# A nanobody against a RelE/ParE-family toxin from Macrococcus bohemicus

One arginine stands out on this target, a type II toxin-antitoxin system RelE/ParE-family toxin: it rises from a helix whose neighbouring side chains are largely greasy. A binder here must satisfy a positive charge and cover hydrophobic surface at once. Toxins of this family are normally held in check by a partner antitoxin.

Target sequence: MLYRITYSELAKQEIENIFNYIVYDLKNVKAAIDLRNNINRKFKSLKQFPYAYPIYKTQKDLEEEYRILVVNNYLLFYIVDDANKKISIERVIYRRKKLD

Starting nanobody sequence: QVQLVESGGGLVQAGGSLRLSCAASRRAAIVETMAWFRQAPGKEREFVAKINLSDGSTTYGDSVKGRFTISRDKGKNTVYLQMDSLKPEDTAVYYCAADLGVDGGPDEDDILYWGQGTQVTVSS

Folding the sequences together gives this model.
């Protein structure tokens, strides 16, 4: 049974900004391809096992249960909608520092 | 921003042929798979064909297998859909789609970028 991946509009923009930065500012197409391939590998596993990655633990009282998938130096925050068999990628954030 | 621009749609007689093109404006590195979907009035969007830009492998929807061919310009961000032996049932808006290559299957939820579509009308 495979879940389907969807993207919030913010996540789409964050992904595009990340790849723009790597390709055009860093001029490093190889790194962009490697990141894309790593994301694809992780997403293949995620679609089969949507609960495989840790719950995002925070002191704030969040309305949704977010989970974190780490790819390279990026954190992909996602929510599982089990009723519709969907995984919603909500944010894609560069990991500047170790998370609490 | 990646923009997908479709062209080549139009009116054609049954049994005829059309060739659709889809050009991606930039950011080829983020895109591994390009695909075509179509939507007839009052129906759900339907997978037509996909091509993996890294290895050239292709997959087709059952309703078009043997009649449609997806191809690419090597080294460019352009894909084509050659549509032969067209039937009135092929009448639809055809959409170009692109994704990161994760399972690039018929589920449109996996698609990261969509084009605006091009109309294909097949008269009997």
């Amino acid at each position: 049974m495979l879940y389907r991946i969807t993207y919030s509009e913010l996540a789409k923009q964050e992904i595009e900004n990340i790849f723009n930065y790597i390709v055009y500012d860093l001029k490093n197409v190889k790194a962009a391809i490697d990141l894309r391939n790593n994301i694809n590998r992780k997403f293949k596993s995620l679609k089969q096992f949507p609960y495989a990655y840790p719950i995002y633990k925070t002191q704030k009282d969040l309305e949704e249960e977010y989970r974190i998938l780490v790819v390279n130096n990026y954190l992909l925050f996602y929510i599982v909608d089990d009723a519709n068999k969907k995984i919603s990628i909500e944010r894609v954030i560069y990991r500047r520092k170790k998370l609490d | 921003q990646v923009q997908l621009v479709e062209s080549g749609g139009g009116l054609v007689q049954a049994g005829g042929s059309l060739r659709l093109s889809c050009a991606a404006s930039r950011r080829a590195a983020i895109v591994e798979t390009m695909a075509w979907f179509r939507q007839a009035p009052g129906k759900e969007r339907e997978f037509v064909a996909k091509i993996n830009l890294s290895d050239g492998s292709t997959t087709y929807g059952d309703s078009v297998k043997g009649r449609f061919t997806i191809s690419r310009d090597k080294g460019k961000n352009t894909v084509y859909l050659q549509m032969d032996s067209l039937k009135p049932e092929d009448t639809a808006v055809y959409y170009c789609a692109a994704d990161l290559g994760v399972d690039g299957g018929p589920d449109e939820d996996d698609i990261l970028y969509w084009g605006q579509g091009t109309q294909v009308t097949v008269s009997s």

The arginine is the target's R36, with I33, I39, N40 and F43 along the same helix. A second helix contributes F19 and Y24, and a nearby strand carries R4 and Y7. Binder residues are numbered sequentially along the chain shown. Structures and outcomes alike come from a prediction model; no experiment has confirmed them.

## CDR3 and its neighbouring loops

The first candidate carries V102I, D109P and Y113E, all in the binder's CDR3. The starting design has no reliably modelled placement on the target, so the old residues have no contacts to report. Set against the running best, the variant is predicted to bind less well, and the starting design is retained. The new residues have no dependable placement either, so the contacts explain nothing and the three mutations cannot be told apart.

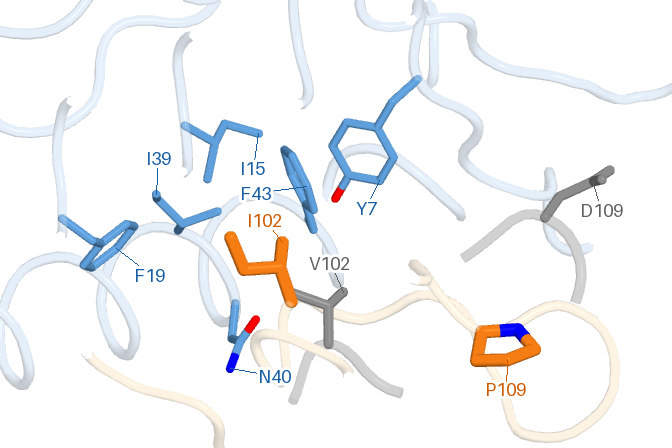
Binder mutations V102I and D109P, with old side chains gray, new ones orange and target residues including Y7, F19 and N40 blue; the old binder is laid onto the new pose. Here and below, any dashes link polar atoms that lie close in one sampled model; the text counts only contacts that most of the models share.

The next candidate combines A29S in CDR1 with D55S in CDR2. Neither original residue has a trustworthy contact. Were the binder to take on both mutations, the expected result would be no change in binding, and the running best stays in place. Both serines are small and polar, but without a settled pose their roles remain unknown.

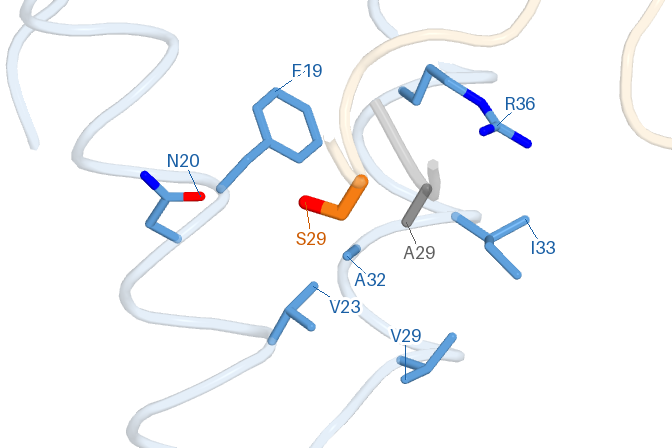
Binder mutation A29S near target residues F19, V23, I33 and R36.

Another candidate brings R27K and I30V in CDR1 together with D110E in CDR3. Again, the old residues have no defined partners. In the presence of these three mutations, predicted binding appears enhanced, and the variant becomes the running best. A pose now emerges: the backbone of K27 hydrogen-bonds to the target's Y24, V30 rests against F19, and E110 forms a salt bridge with R4. The opposite charges of E110 and R4 plausibly help, though the gain belongs to the trio.

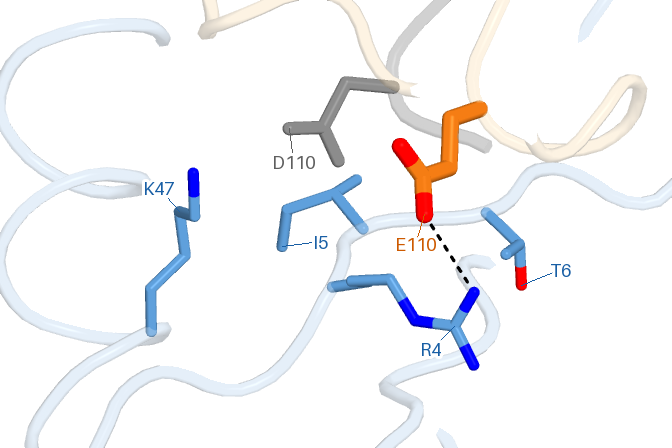
Binder mutation D110E near target residues R4, I5, T6 and K47.

## The strand edge and the helical surface

D109S replaces an acidic CDR3 residue that lies against the target's T6 and pairs with Y7, backbone to backbone. Set against the running best, the variant is predicted to bind indistinguishably, and it is not carried forward. S109 keeps both contacts. The likely reason is that the hydrogen bond to Y7 runs through the backbone, which the change of side chain leaves available.

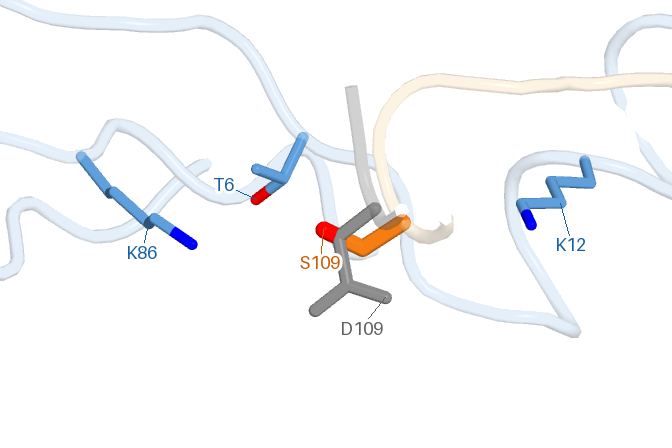
Binder mutation D109S near target residues T6, K12 and K86.

G101L adds a side chain at a CDR3 glycine that has only a marginal contact with the target's N40. Were the binder to take on this mutation, the model would expect no change in binding; the running best stands. L101 does cover I5, N40 and F43, and the backbone of Q1 gains a hydrogen bond to N20. However, the binder's E32 loses its hydrogen bond to N40, which may offset the added hydrophobic contact.

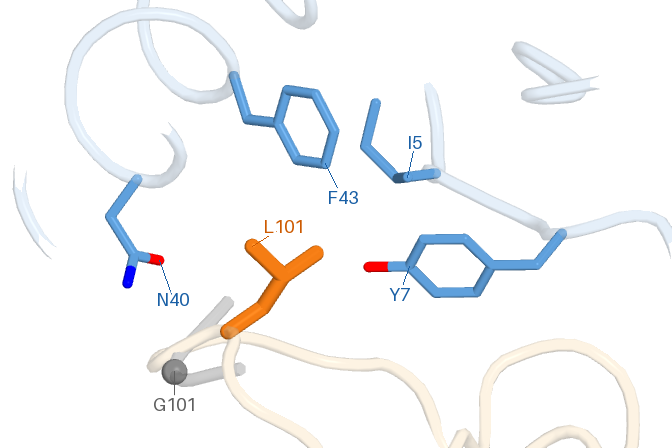
Binder mutation G101L near target residues I5, Y7, N40 and F43.

L112D swaps a greasy CDR3 residue, seated against the target's Y7, K12 and I15, for an acidic one. In the presence of L112D, predicted binding appears unaffected, and the running best is unchanged. The pose shifts. D112 stays beside K12, with a backbone hydrogen bond to it, but leaves Y7 and I15. Elsewhere, V2, V30 and V102 gain contacts while D109 loses its own with T6 and Y7, so the even result may reflect a trade across the interface.

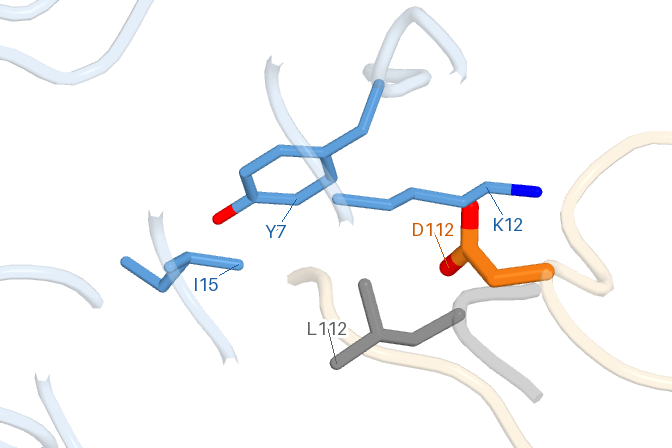
Binder mutation L112D near target residues Y7, K12 and I15.

## CDR1 along the paired helices

The following candidate pairs K27H in CDR1 with I111N in CDR3. K27 offers a backbone hydrogen bond to the target's Y24, while I111 only grazes K12. Set against the running best, the variant is predicted to be inferior, and it is set aside. Neither new residue has a reliable placement. The contacts therefore give no mechanism, and the loss cannot be assigned to either mutation.

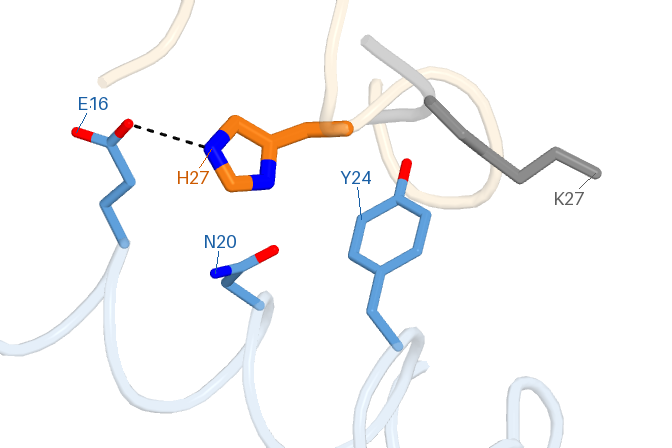
Binder mutation K27H near target residues E16, N20 and Y24.

E32Q and P106R come together next. E32, in CDR1, lies along the target's R36, forms a salt bridge with it and hydrogen-bonds to N40; P106, in CDR3, has no lasting contact. Were the binder to take on both mutations, the result would be a large predicted improvement in binding, and this variant becomes the running best. Q32 gives up the salt bridge but keeps the packing and the bond to N40, while R106 still finds no steady partner. V30 gains a backbone hydrogen bond to R36 and D99 one to Y7, yet these contacts do not fully explain so large a gain, nor do they separate the two mutations.

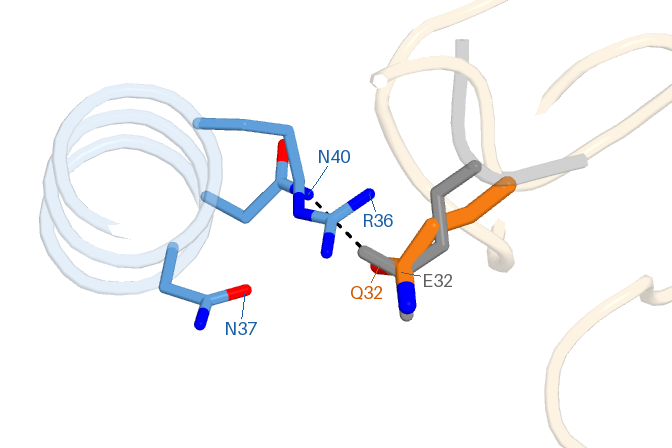
Binder mutation E32Q near target residues R36, N37 and N40.

R26P in CDR1 is then joined to G101L in CDR3. R26 lightly touches the target's Y24, and G101 has its slight contact with N40. In the presence of both mutations, predicted binding appears diminished, and the running best remains. L101 again covers I5, N40 and F43, but P26 has no steady contact. Since G101L alone is neutral in an earlier background, R26P is the likelier source of the loss, though the different background leaves room for doubt.

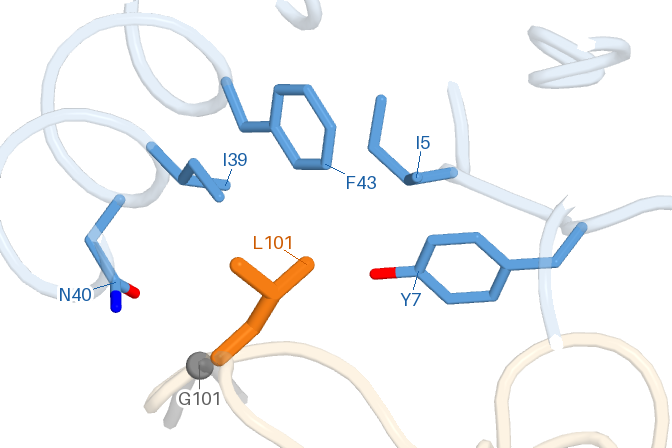
Binder mutation G101L near target residues I5, Y7, I39, N40 and F43.

## Around R36 and F43

G101Y places an aromatic ring where the glycine barely reaches the target's N40. Set against the running best, the variant is predicted to be superior, and it is carried forward. Y101 spreads over I5, N40, F43, K44 and K47. Its broad aromatic surface plausibly suits this mix of greasy and long side chains, enough to outweigh the loss of a salt bridge between D103 and K47. Q32 also turns its hydrogen bond from N40 to R36.

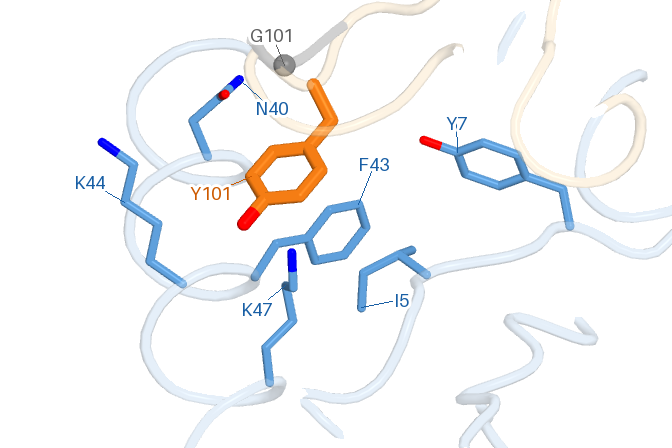
Binder mutation G101Y near target residues I5, N40, F43, K44 and K47.

Q32Y alters the CDR1 residue that now packs along the target's R36 and hydrogen-bonds to it. Were the binder to take on this mutation, the result would be a severe loss of predicted binding; the running best is kept. Y32 still lies on R36 and adds contacts with N40 and N37, but the hydrogen bond to R36 disappears, as does the one from the backbone of V30. Leaving R36 without these polar partners is a likely cost.

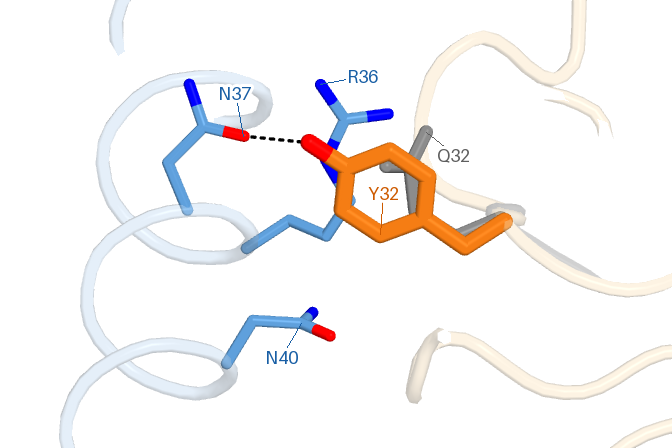
Binder mutation Q32Y near target residues R36, N37 and N40.

A29P changes a small CDR1 residue that rests on the target's I33 and bonds to R36 through its backbone. In the presence of A29P, predicted binding appears enhanced, and the variant becomes the running best. P29 keeps the backbone bond and moves its packing to V23 and A32. Proline's larger nonpolar surface probably suits this greasy patch better than alanine's single methyl group.

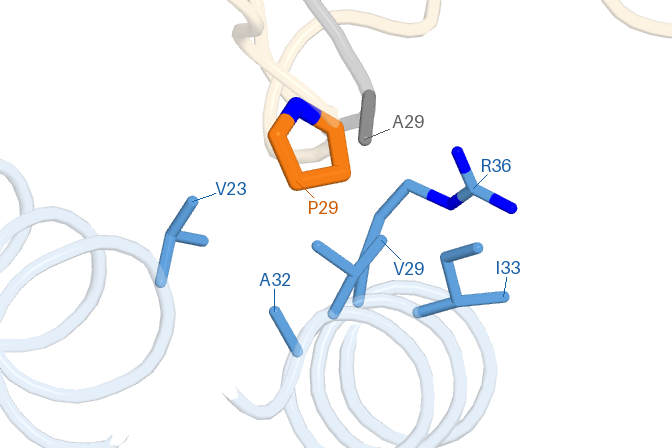
Binder mutation A29P near target residues V23, V29, A32, I33 and R36.

## CDR3 between strand and helix

D99V, E110L and Y113R arrive together. D99 packs on the target's Y7 and hydrogen-bonds to it, E110 forms a salt bridge with R4, and Y113 lies against E16. Set against the running best, the variant is predicted to be far inferior, and it is rejected. The pose shifts: L110 settles on Y7, K12 and I15, while V99 and R113 lose steady contact. Two polar or charged partnerships vanish, a plausible cause, but the trio does not show which mutation matters most.

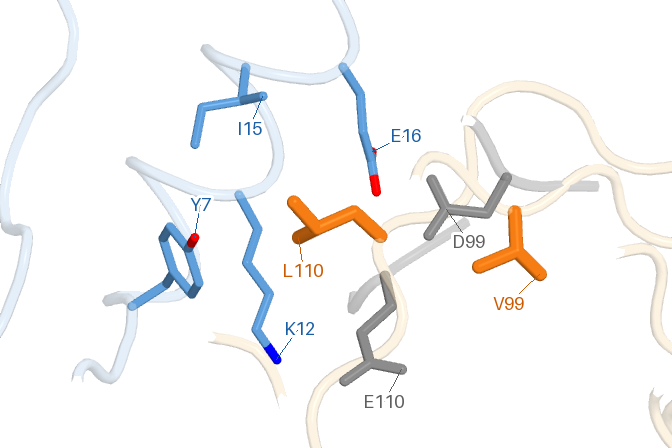
Binder mutations E110L and D99V near target residues Y7, K12, I15 and E16, with the old binder laid onto the new pose.

D99I tests the first of those positions alone, where the aspartate bonds to the target's Y7. Were the binder to take on this mutation, the result would be a drastic loss of predicted binding, and the running best holds. I99 has no steady contact. A greasy side chain cannot replace the aspartate's hydrogen bond, which likely contributes to the loss; L100 also leaves F19, and Y101 leaves I5.

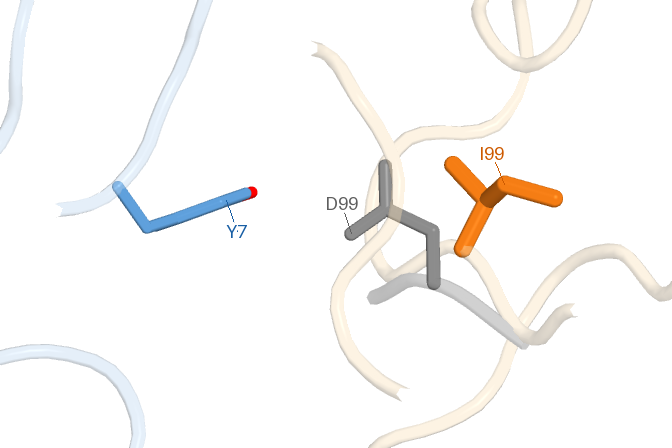
Binder mutation D99I near target residue Y7.

Y101W exchanges one aromatic residue for a larger one, where the tyrosine covers the target's I5, N40, F43 and K47. In the presence of Y101W, predicted binding appears greatly diminished, and the running best is unchanged. W101 gains a hydrogen bond to Y7 and reaches R36 and I39, but leaves I5 and K47. Hydrogen bonds from P29, Q32 and D99 are lost too, perhaps because the bulkier ring disturbs its surroundings.

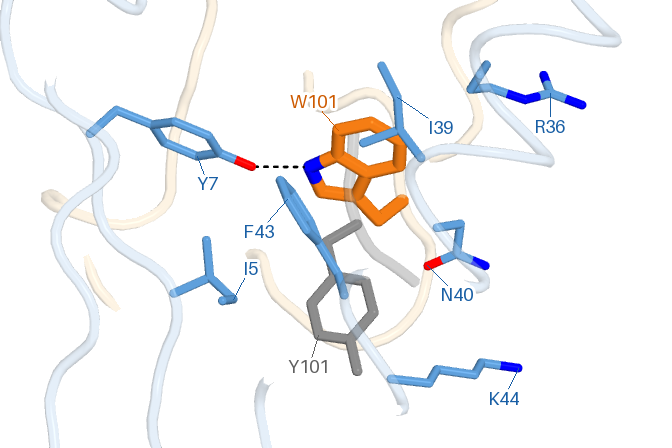
Binder mutation Y101W near target residues I5, Y7, R36, N40 and F43.

R26Y in CDR1 is combined with L100F and Y101P in CDR3. R26 packs on the target's Y24, L100 sits on F19 and I39 with a backbone bond to N40, and Y101 holds its place by F43. Set against the running best, the variant is predicted to be far weaker, and it is not adopted. None of the three new residues has a reliable placement, so the damage cannot be divided among them.

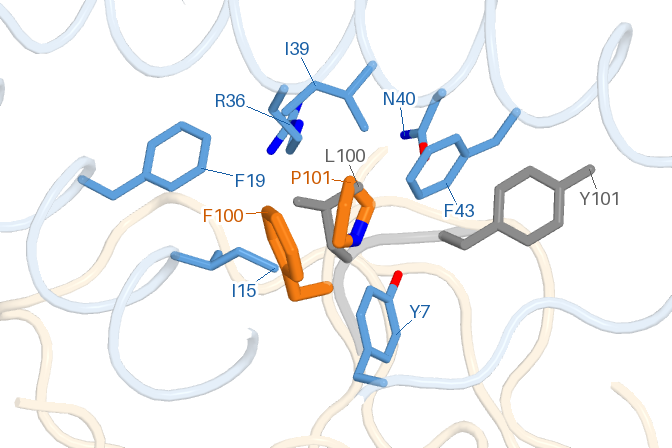
Binder mutations Y101P and L100F near target residues F19, R36, I39, N40 and F43.

## The assembled interface

The overall best is the variant that adds A29P to the earlier accepted mutations. It is predicted to bind far better than the starting design, with a confidently modelled interface.

Final nanobody sequence: QVQLVESGGGLVQAGGSLRLSCAASRKAPVVQTMAWFRQAPGKEREFVAKINLSDGSTTYGDSVKGRFTISRDKGKNTVYLQMDSLKPEDTAVYYCAADLYVDGGRDEDEILYWGQGTQVTVSS

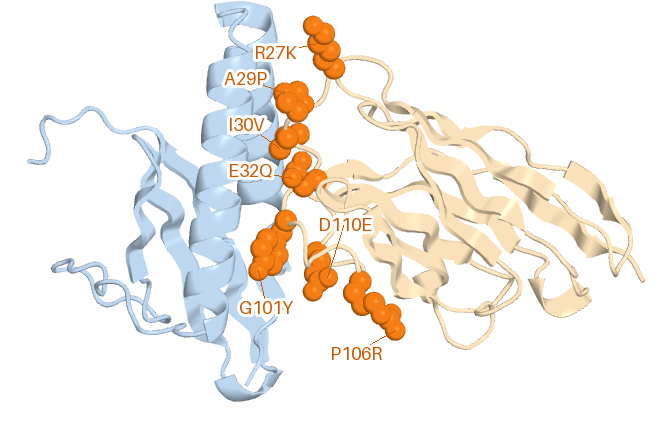
The whole final complex, with the target pale blue, the binder pale orange and the side chains that differ from the start shown as orange spheres.

## What this target wants from a binder

The predictions favor a polar, uncharged side chain at binder position 32, beside the target's R36. Glutamine serves there and tyrosine does not; glutamate fares worse than glutamine only in a comparison that also changes position 106. Proline at 29 suits the greasy patch around V23 and A32.

At position 101, tyrosine is favored over glycine against I5, N40, F43 and K47. Leucine merely matches glycine, and tryptophan is best avoided. Position 99 calls for aspartate to engage Y7: isoleucine alone is costly, and valine appears only in a losing trio.

Acidic residues at 107, 109 and 110 face the basic R4 in the final model. Support for glutamate at 110 comes only from combined mutations, 107 is untested, and serine at 109 is tolerated in an earlier pose. L100 fits against F19 and I39, but its replacement is tested only in company. Position 112 tolerates aspartate in that earlier pose, so its greasy contact looks less essential. The safest course is to keep the polar contacts to R36 and Y7 while filling the hydrophobic surface between them.